Substitutions in a minibinder against a Streptococcus suis fimbrial protein

Target sequence: GSIVKDVNGADRADLATREESFTYHITSAVPTDATAFELSDTLVDVLEFDGEKGGATVTIDGKDASADATIAVQDQRLTVTLSEAQVKANGGKEVVVSFTAKIRPGANLSAYKVDGKTEIPNTAEYVINNNPETKKKSNEVPVT

Starting binder sequence: NEKERRLRLLETDLEILLGQYEKLAAEPPSSDPEERQKRARRLEKLERRMAQTAAQIEKVERQ

Predicted starting complex, target first:
Amino acid sequence: GSIVKDVNGADRADLATREESFTYHITSAVPTDATAFELSDTLVDVLEFDGEKGGATVTIDGKDASADATIAVQDQRLTVTLSEAQVKANGGKEVVVSFTAKIRPGANLSAYKVDGKTEIPNTAEYVINNNPETKKKSNEVPVT
Amino acid sequence: NEKERRLRLLETDLEILLGQYEKLAAEPPSSDPEERQKRARRLEKLERRMAQTAAQIEKVERQ
Repeated sequence: GSIVKDVNGADRADLATREESFTYHITSAVPTDATAFELSDTLVDVLEFDGEKGGATVTIDGKDASADATIAVQDQRLTVTLSEAQVKANGGKEVVVSFTAKIRPGANLSAYKVDGKTEIPNTAEYVINNNPETKKKSNEVPVT
Repeated sequence: NEKERRLRLLETDLEILLGQYEKLAAEPPSSDPEERQKRARRLEKLERRMAQTAAQIEKVERQ
């Protein structure tokens, strides 16, 4: 299986202003022969979800499947859990989680300066059958 | 190809946002002023997200 992350459809986002919201996509495939699948994303401290749960949505094969998923935020972590029925019915199909974030107003970004440039990292991960040994992390996408 | 993938993701976002906007806009306004203000703020937020998504689509199309 694979898990790929983008921001605004690209491998990085260069914000025009610090107030600009940006959208993360997590693209993966529903595992075959599984009964549980969870995708998650933990924001670093200087980011916040923009709107309730970042306005998170889930598609399977490009069709909105958000009503059949459990979408939760606790602290800085968004989790998206497909139901057992959805996992069993959709093995091998593309799943995309989309959600929106922003830089916290007034946040001090100095900890994220790399070679004079601010880069705020983000990665996503999945877990299959609630088994931590299946965990896989996405590529990292910076916001500057 | 990469451009087509980026556009597909963003266009899907926009389609879902438009559906959310239309559903909320079709609901009759509450008689409670506080609930009317909450609805107005939610519609405004959806409008901003749709505008942002549309701008990203235009940006990708120009590349």

The target sequence comes from an isopeptide-forming domain-containing fimbrial protein of Streptococcus suis, and the binder is a 63-residue minibinder. The site is a surface of strands bordered by loops, which the binder meets with two helices. On helix 1, L9 lies against target H25 and V96, L10 touches target N8 and H25, and D13 hydrogen-bonds to target H25 and S98. Binder R6 reaches the target loop at G9 and A10, while I16 rests on target T57 and D64. On helix 2, K45 forms a salt bridge with target D50, R49 hydrogen-bonds to target T100, and Q56 touches target N8.

All structures and binding effects here are computed, not measured. Each trial modifies the reference, meaning the best design so far, and is compared with it.

Trial 1. With R6F, L9A and R49N, predicted affinity is far lower. The substitutions remove two hydrogen-bonding arginines and shrink the leucine that covers target H25 and V96. Any of these could matter, but the variant has no reliable placement from which to judge. The starting design remains the reference.

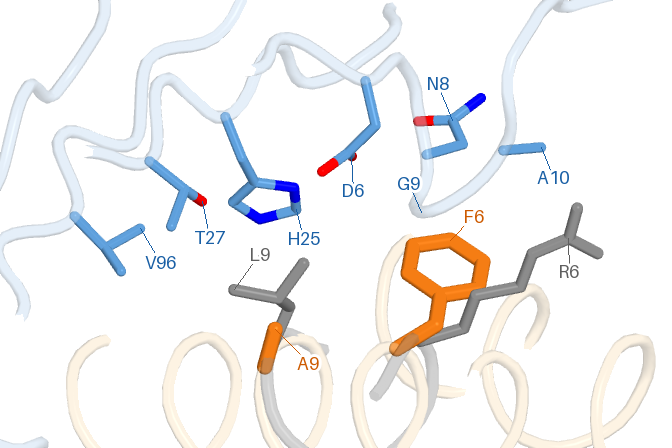
R6F and L9A, overlaid on the reference pose near target G9, A10, H25 and V96, with old side chains gray, new ones orange and target residues blue. Throughout, dashed lines are the polar contacts of just the one model drawn; the discussion ignores those that don't recur across predictions.

Trial 2. R5P, D13E and R49Y are expected to reduce affinity sharply, and are dropped. No clear binding position emerges. Binder R5 has no stable contact to lose, but proline may disrupt helix 1, while the other substitutions alter the partners of target H25, S98 and T100.

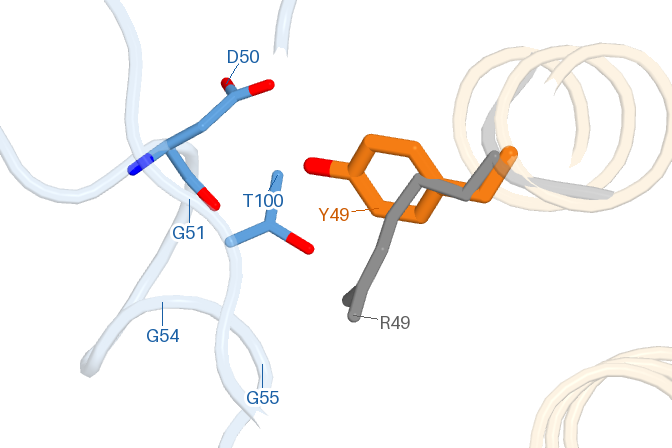
R49Y, overlaid on the reference pose near target D50, G55 and T100.

Trial 3. Under R6H, I16S and R49N, the modelled interaction gets much weaker. The binder's position becomes uncertain, and the reference stays. All three side chains are shorter, so they may fall short of target G9, T57 and T100, respectively.

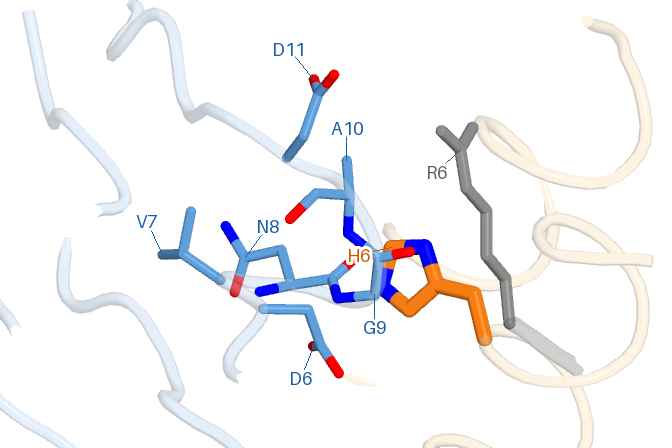
R6H, overlaid on the reference pose beside target residues D6 to D11.

Trial 4. K38R, K45F and Q56L, all on helix 2, are predicted to boost binding. Position 45 trades its salt bridge for packing against target D50, G51 and G55. Glycines leave the backbone exposed, which plausibly suits a flat aromatic ring. L56 keeps the contact with target N8, although binder L10 loses its own, and position 38 still has no lasting partner. The credit cannot be divided, and all three enter the new reference.

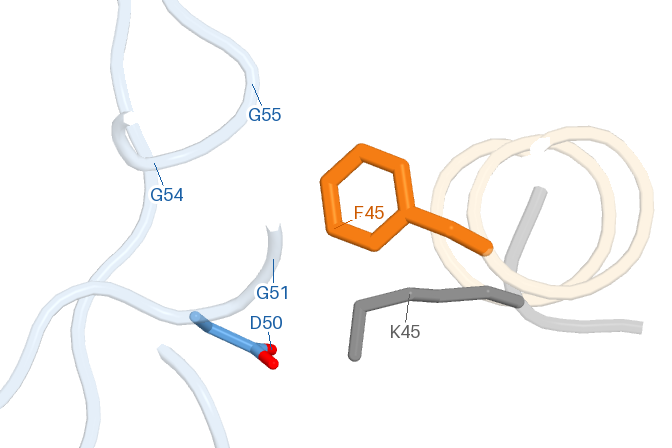
K45F beside target D50, G51, G54 and G55.

Trial 5. F45S, R48W and R49T give a lower predicted affinity and are not kept. Binder R48 forms a salt bridge with target D50 in the reference, and tryptophan replaces it with a hydrogen bond and packing. S45 bonds to the backbone of target E52, and position 49 leaves target T100 for G55. The binder shifts, gaining contacts through L17 and Q20 but lifting L9 off target H25 and V96, apparently a poor exchange.

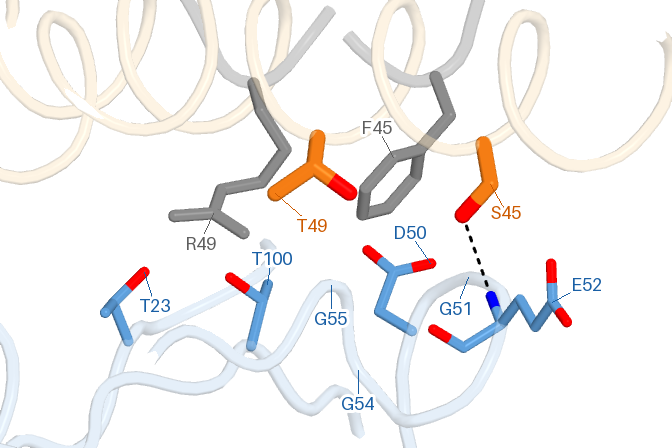
R49T and F45S with target D50, E52, G55 and T100.

Trial 6. L9F, I16L and R48M are predicted to diminish binding greatly, so the reference stands. The variant does not dock convincingly. Methionine cannot keep the salt bridge to target D50, and phenylalanine may crowd target H25 and V96, but neither effect can be separated from the change at binder position 16.

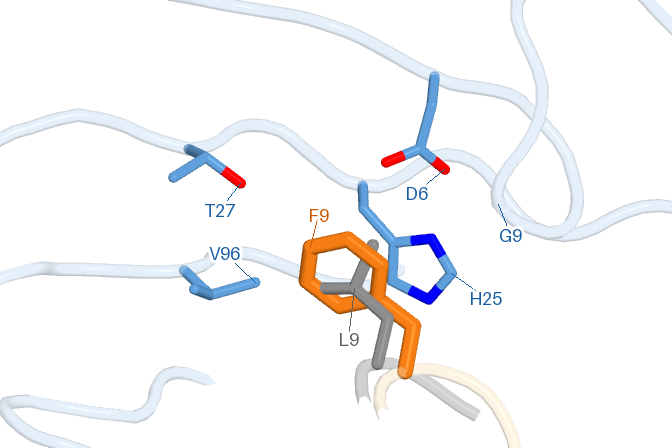
L9F near target H25, T27 and V96.

Trial 7. I16Y alone makes the modelled interaction much weaker and is discarded. The isoleucine on helix 1 fits against target T57 and D64, whereas the tyrosine variant has no dependable placement. A likely reading is that this spot lacks room for a large ring.

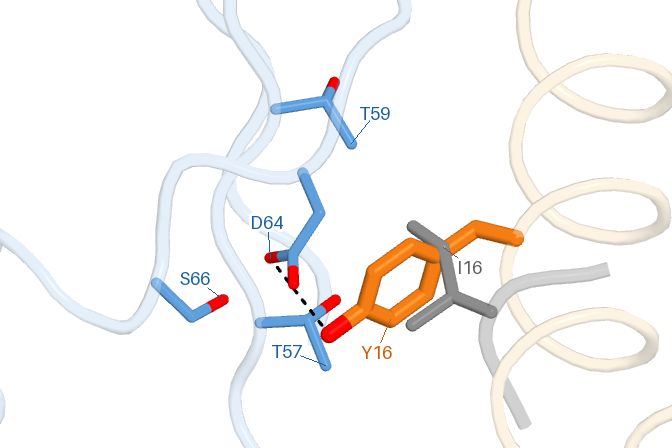
I16Y near target T57, T59, D64 and S66.

Trial 8. After E2F, R5L and R6E, predicted affinity is far lower, and the reference is unchanged. Before the substitutions, binder R5 grazes target D6 and R6 lies on target G9 and A10. Removing both positive charges and adding a carboxylate near target D6 and D11 may be unfavorable, though the new complex is too uncertain to confirm it.

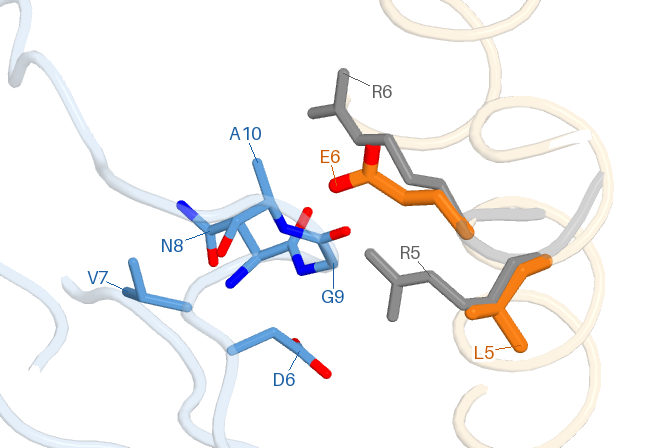
R5L and R6E, overlaid on the reference pose beside target residues D6 to A10.

Trial 9. D13E with F45M is expected to reduce affinity greatly, and neither is retained. E13 still hydrogen-bonds to target H25 and S98 but no longer packs against the histidine, and M45 touches only target G55. Binder L9 loses target V96. New hydrogen bonds from binder Q20 and R49 do not appear to make up for the lost packing.

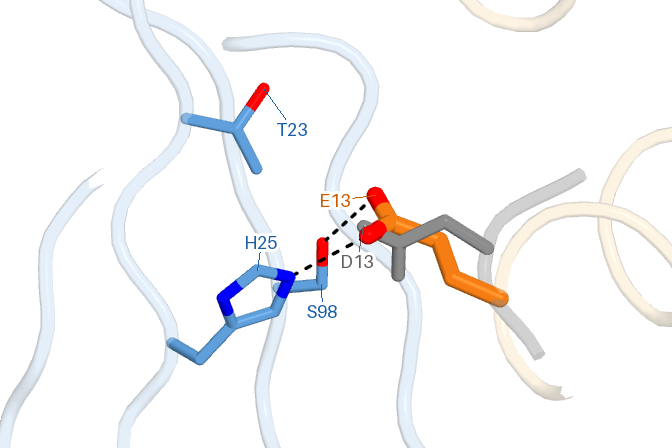
D13E with target T23, H25 and S98.

Trial 10. R42V is expected to enhance affinity, and it joins the reference. Neither side chain at this helix 2 position makes a persistent contact with the target, so the contacts do not explain the gain.

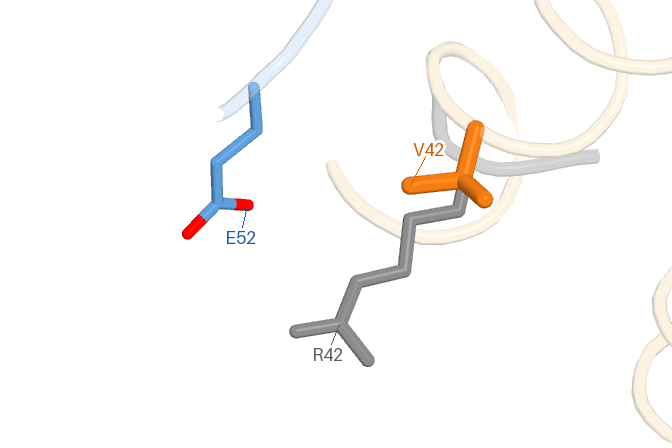
R42V near target E52.

Trial 11. With N1S, I16V and F45S, the modelled interaction gets far weaker, and the variant is set aside. It has no trustworthy binding position. Binder N1 has no regular partner, so the likelier causes are the smaller side chain facing target T57 and D64 and the missing ring over target G51 and G55.

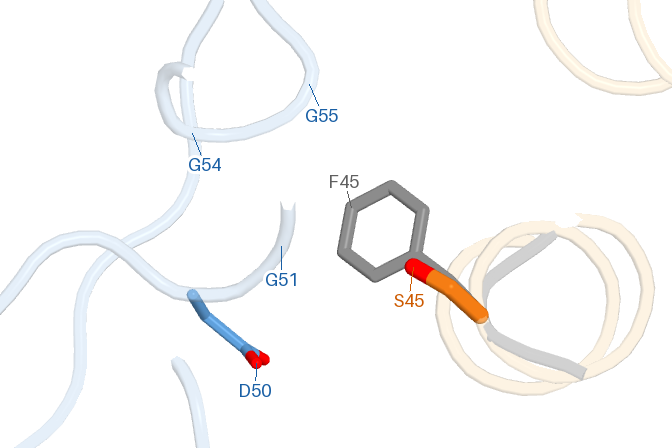
F45S, overlaid on the reference pose near target D50, G51, G54 and G55.

Trial 12. R49K and M50I give a higher predicted affinity, and both are carried forward. K49 still rests on target T100 but hydrogen-bonds to target T23 instead. Binder F45 now also reaches T100, and binder Q52 bonds to target S21. The slimmer lysine may let helix 2 settle better, although I50 could help indirectly without a target contact of its own.

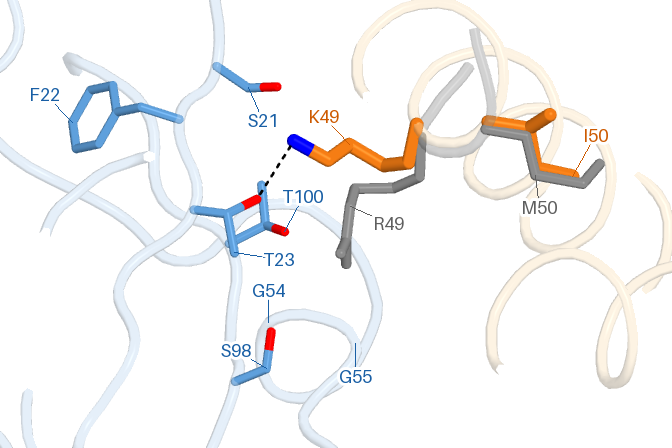
R49K and M50I with target S21, T23, G55 and T100.

Trial 13. G19A leaves predicted affinity about the same. Alanine generally favors a helix more than glycine does, but neither residue engages the target from this spot on helix 1. The reference keeps G19.

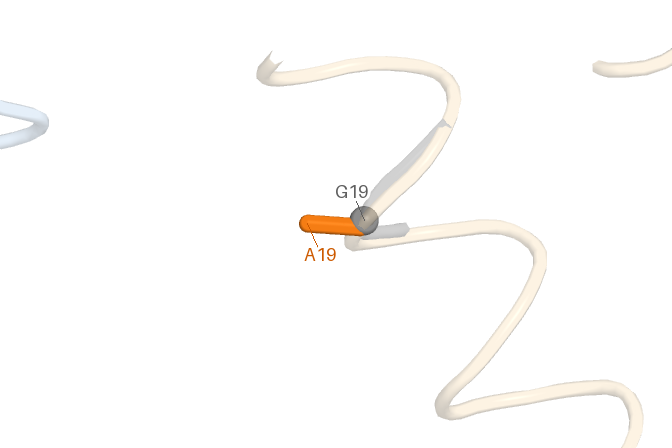
G19A, with no target residue close enough to be drawn.

Trial 14. With E2K, I16L and Q20R, the modelled interaction gets stronger, making this the reference. Where Q20 only brushes target T57, R20 hydrogen-bonds to the backbone of target G55 and A56, a good use of arginine's reach. L16 preserves the packing on target T57 and D64, K2 lightly contacts target D11, and binder V42 now meets target E52. No substitution is isolated, but leucine is evidently acceptable at position 16 in this setting, despite trial 6.

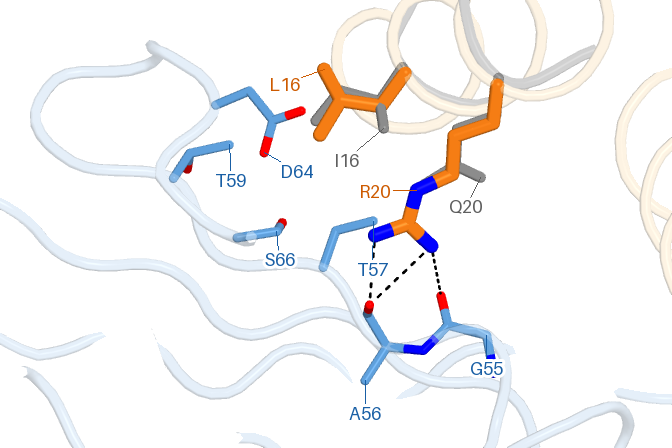
I16L and Q20R with target G55, A56, T57 and D64.

Trial 15. R6K, L16I and R48Y are predicted to diminish binding severely and are rejected. K6 lacks the arginine's bond to the backbone of target N8, and Y48 swaps the salt bridge with target D50 for a hydrogen bond to target S21. Binder R20 moves from the target backbone to D64 and S66. I16 keeps the same partners as leucine, which suggests that the cost lies mainly elsewhere.

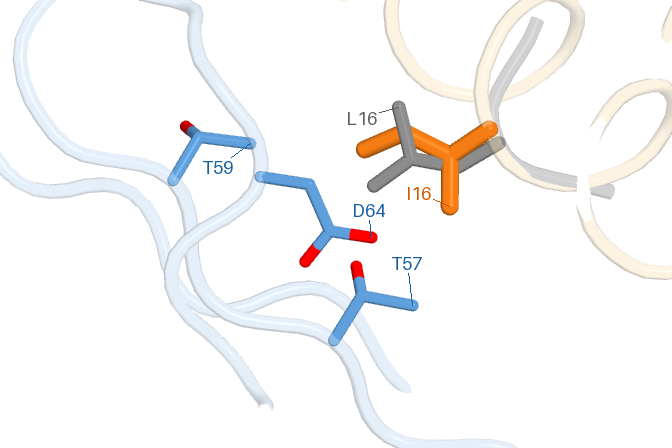
L16I with target T57, T59 and D64.

Trial 16. For R6Q, D13H and F45N, predicted affinity is much lower, so the reference holds. H13 touches target T23 and S98 but lacks the aspartate's hydrogen bonds. N45 bonds to target D50 in place of the ring's broad packing, and Q6 loses the backbone bond to target N8. With both helices affected, the cost may well be shared.

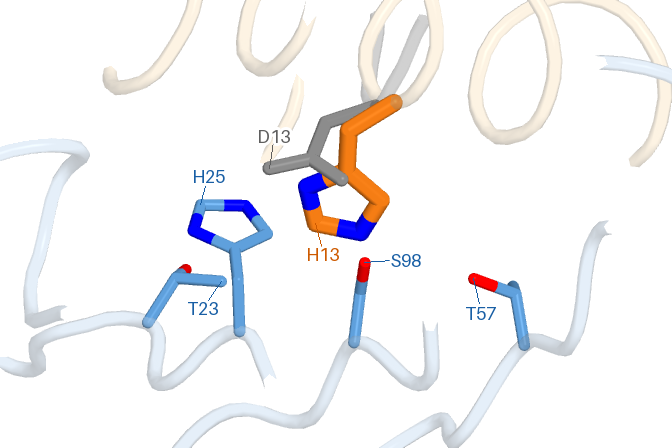
D13H with target T23, H25, T57 and S98.

Trial 17. R20N, R38M and L56F are expected to reduce affinity steeply, and none is kept. N20 seems too short to reach the backbone of target G55 and A56. Binder R38 by now forms a salt bridge with target E52, which neutral methionine cannot make, and binder V42 loses E52 as well. F56 still touches target N8, so the missing arginines are the more obvious suspects.

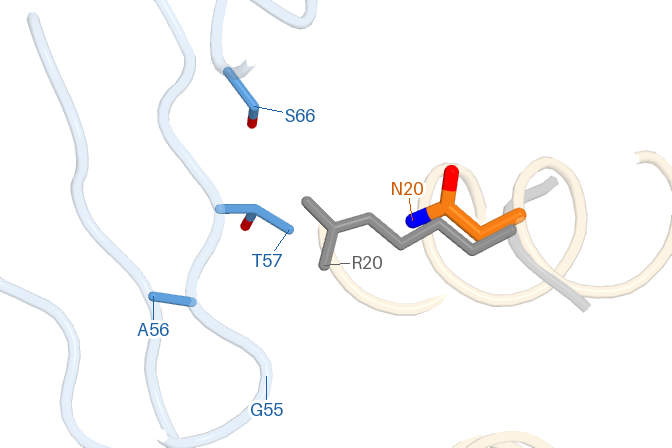
R20N near target G55, A56, T57 and S66.

Trial 18. T12D, R38M and R48M make the modelled interaction far weaker, leaving the reference in place. The variant cannot be positioned with confidence. The methionines remove the positive partners of target E52 and D50, and D12 adds a negative charge near target T59. Together they probably match this acidic site poorly.

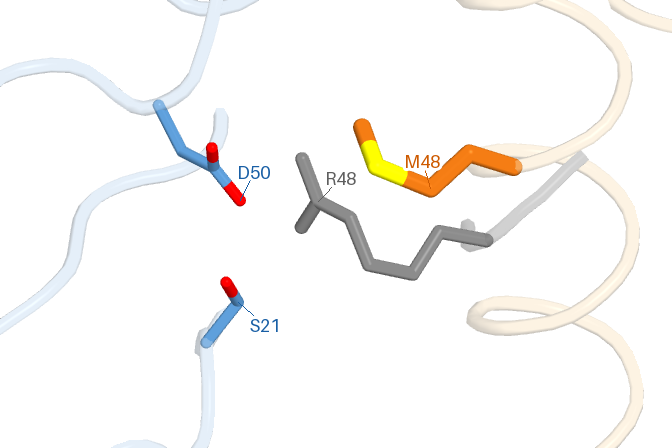
R48M near target S21 and D50.

The best design is the one from trial 14, with a predicted affinity far higher than that of the start and a confidently modelled interface. It carries E2K, I16L, Q20R, K38R, R42V, K45F, R49K, M50I and Q56L.

Final binder sequence: NKKERRLRLLETDLELLLGRYEKLAAEPPSSDPEERQRRARVLEFLERKIAQTAALIEKVERQ

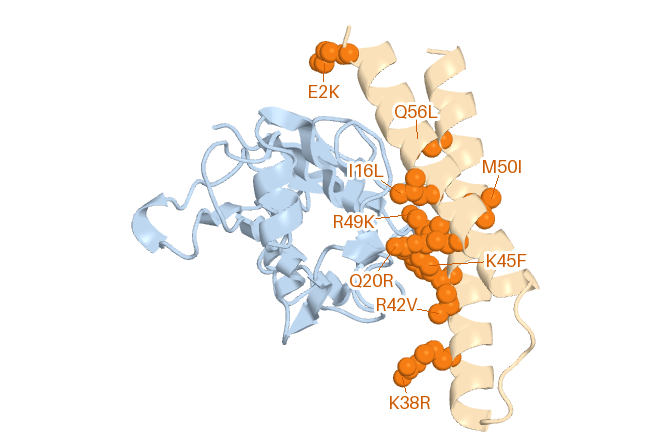
The final complex, with the target pale blue, the binder pale orange and side chains that differ from the start shown as orange spheres.

On helix 1, the predictions favor a close fit to the target's strands: a short carboxylate at position 13 for target H25 and S98, leucine at 9 for target H25 and V96, and leucine or isoleucine at 16 for target T57 and D64. Arginines at 6 and 20 flank this core and hydrogen-bond to the backbone of target loops.

On helix 2, they favor phenylalanine at 45 over the target's glycine-rich loop, with arginines at 38 and 48 pairing with target E52 and D50. Valine is preferred to arginine at 42, and lysine at 49, introduced together with isoleucine at 50, reaches target S21, T23 and T100.

The clearest thing to avoid is tyrosine at binder position 16. On the less direct evidence of combined substitutions, the predictions also disfavor replacing binder D13 or F45, or removing the arginines that face the target's loops. New hydrogen bonds elsewhere do not rescue predicted binding in the variants that give up these features.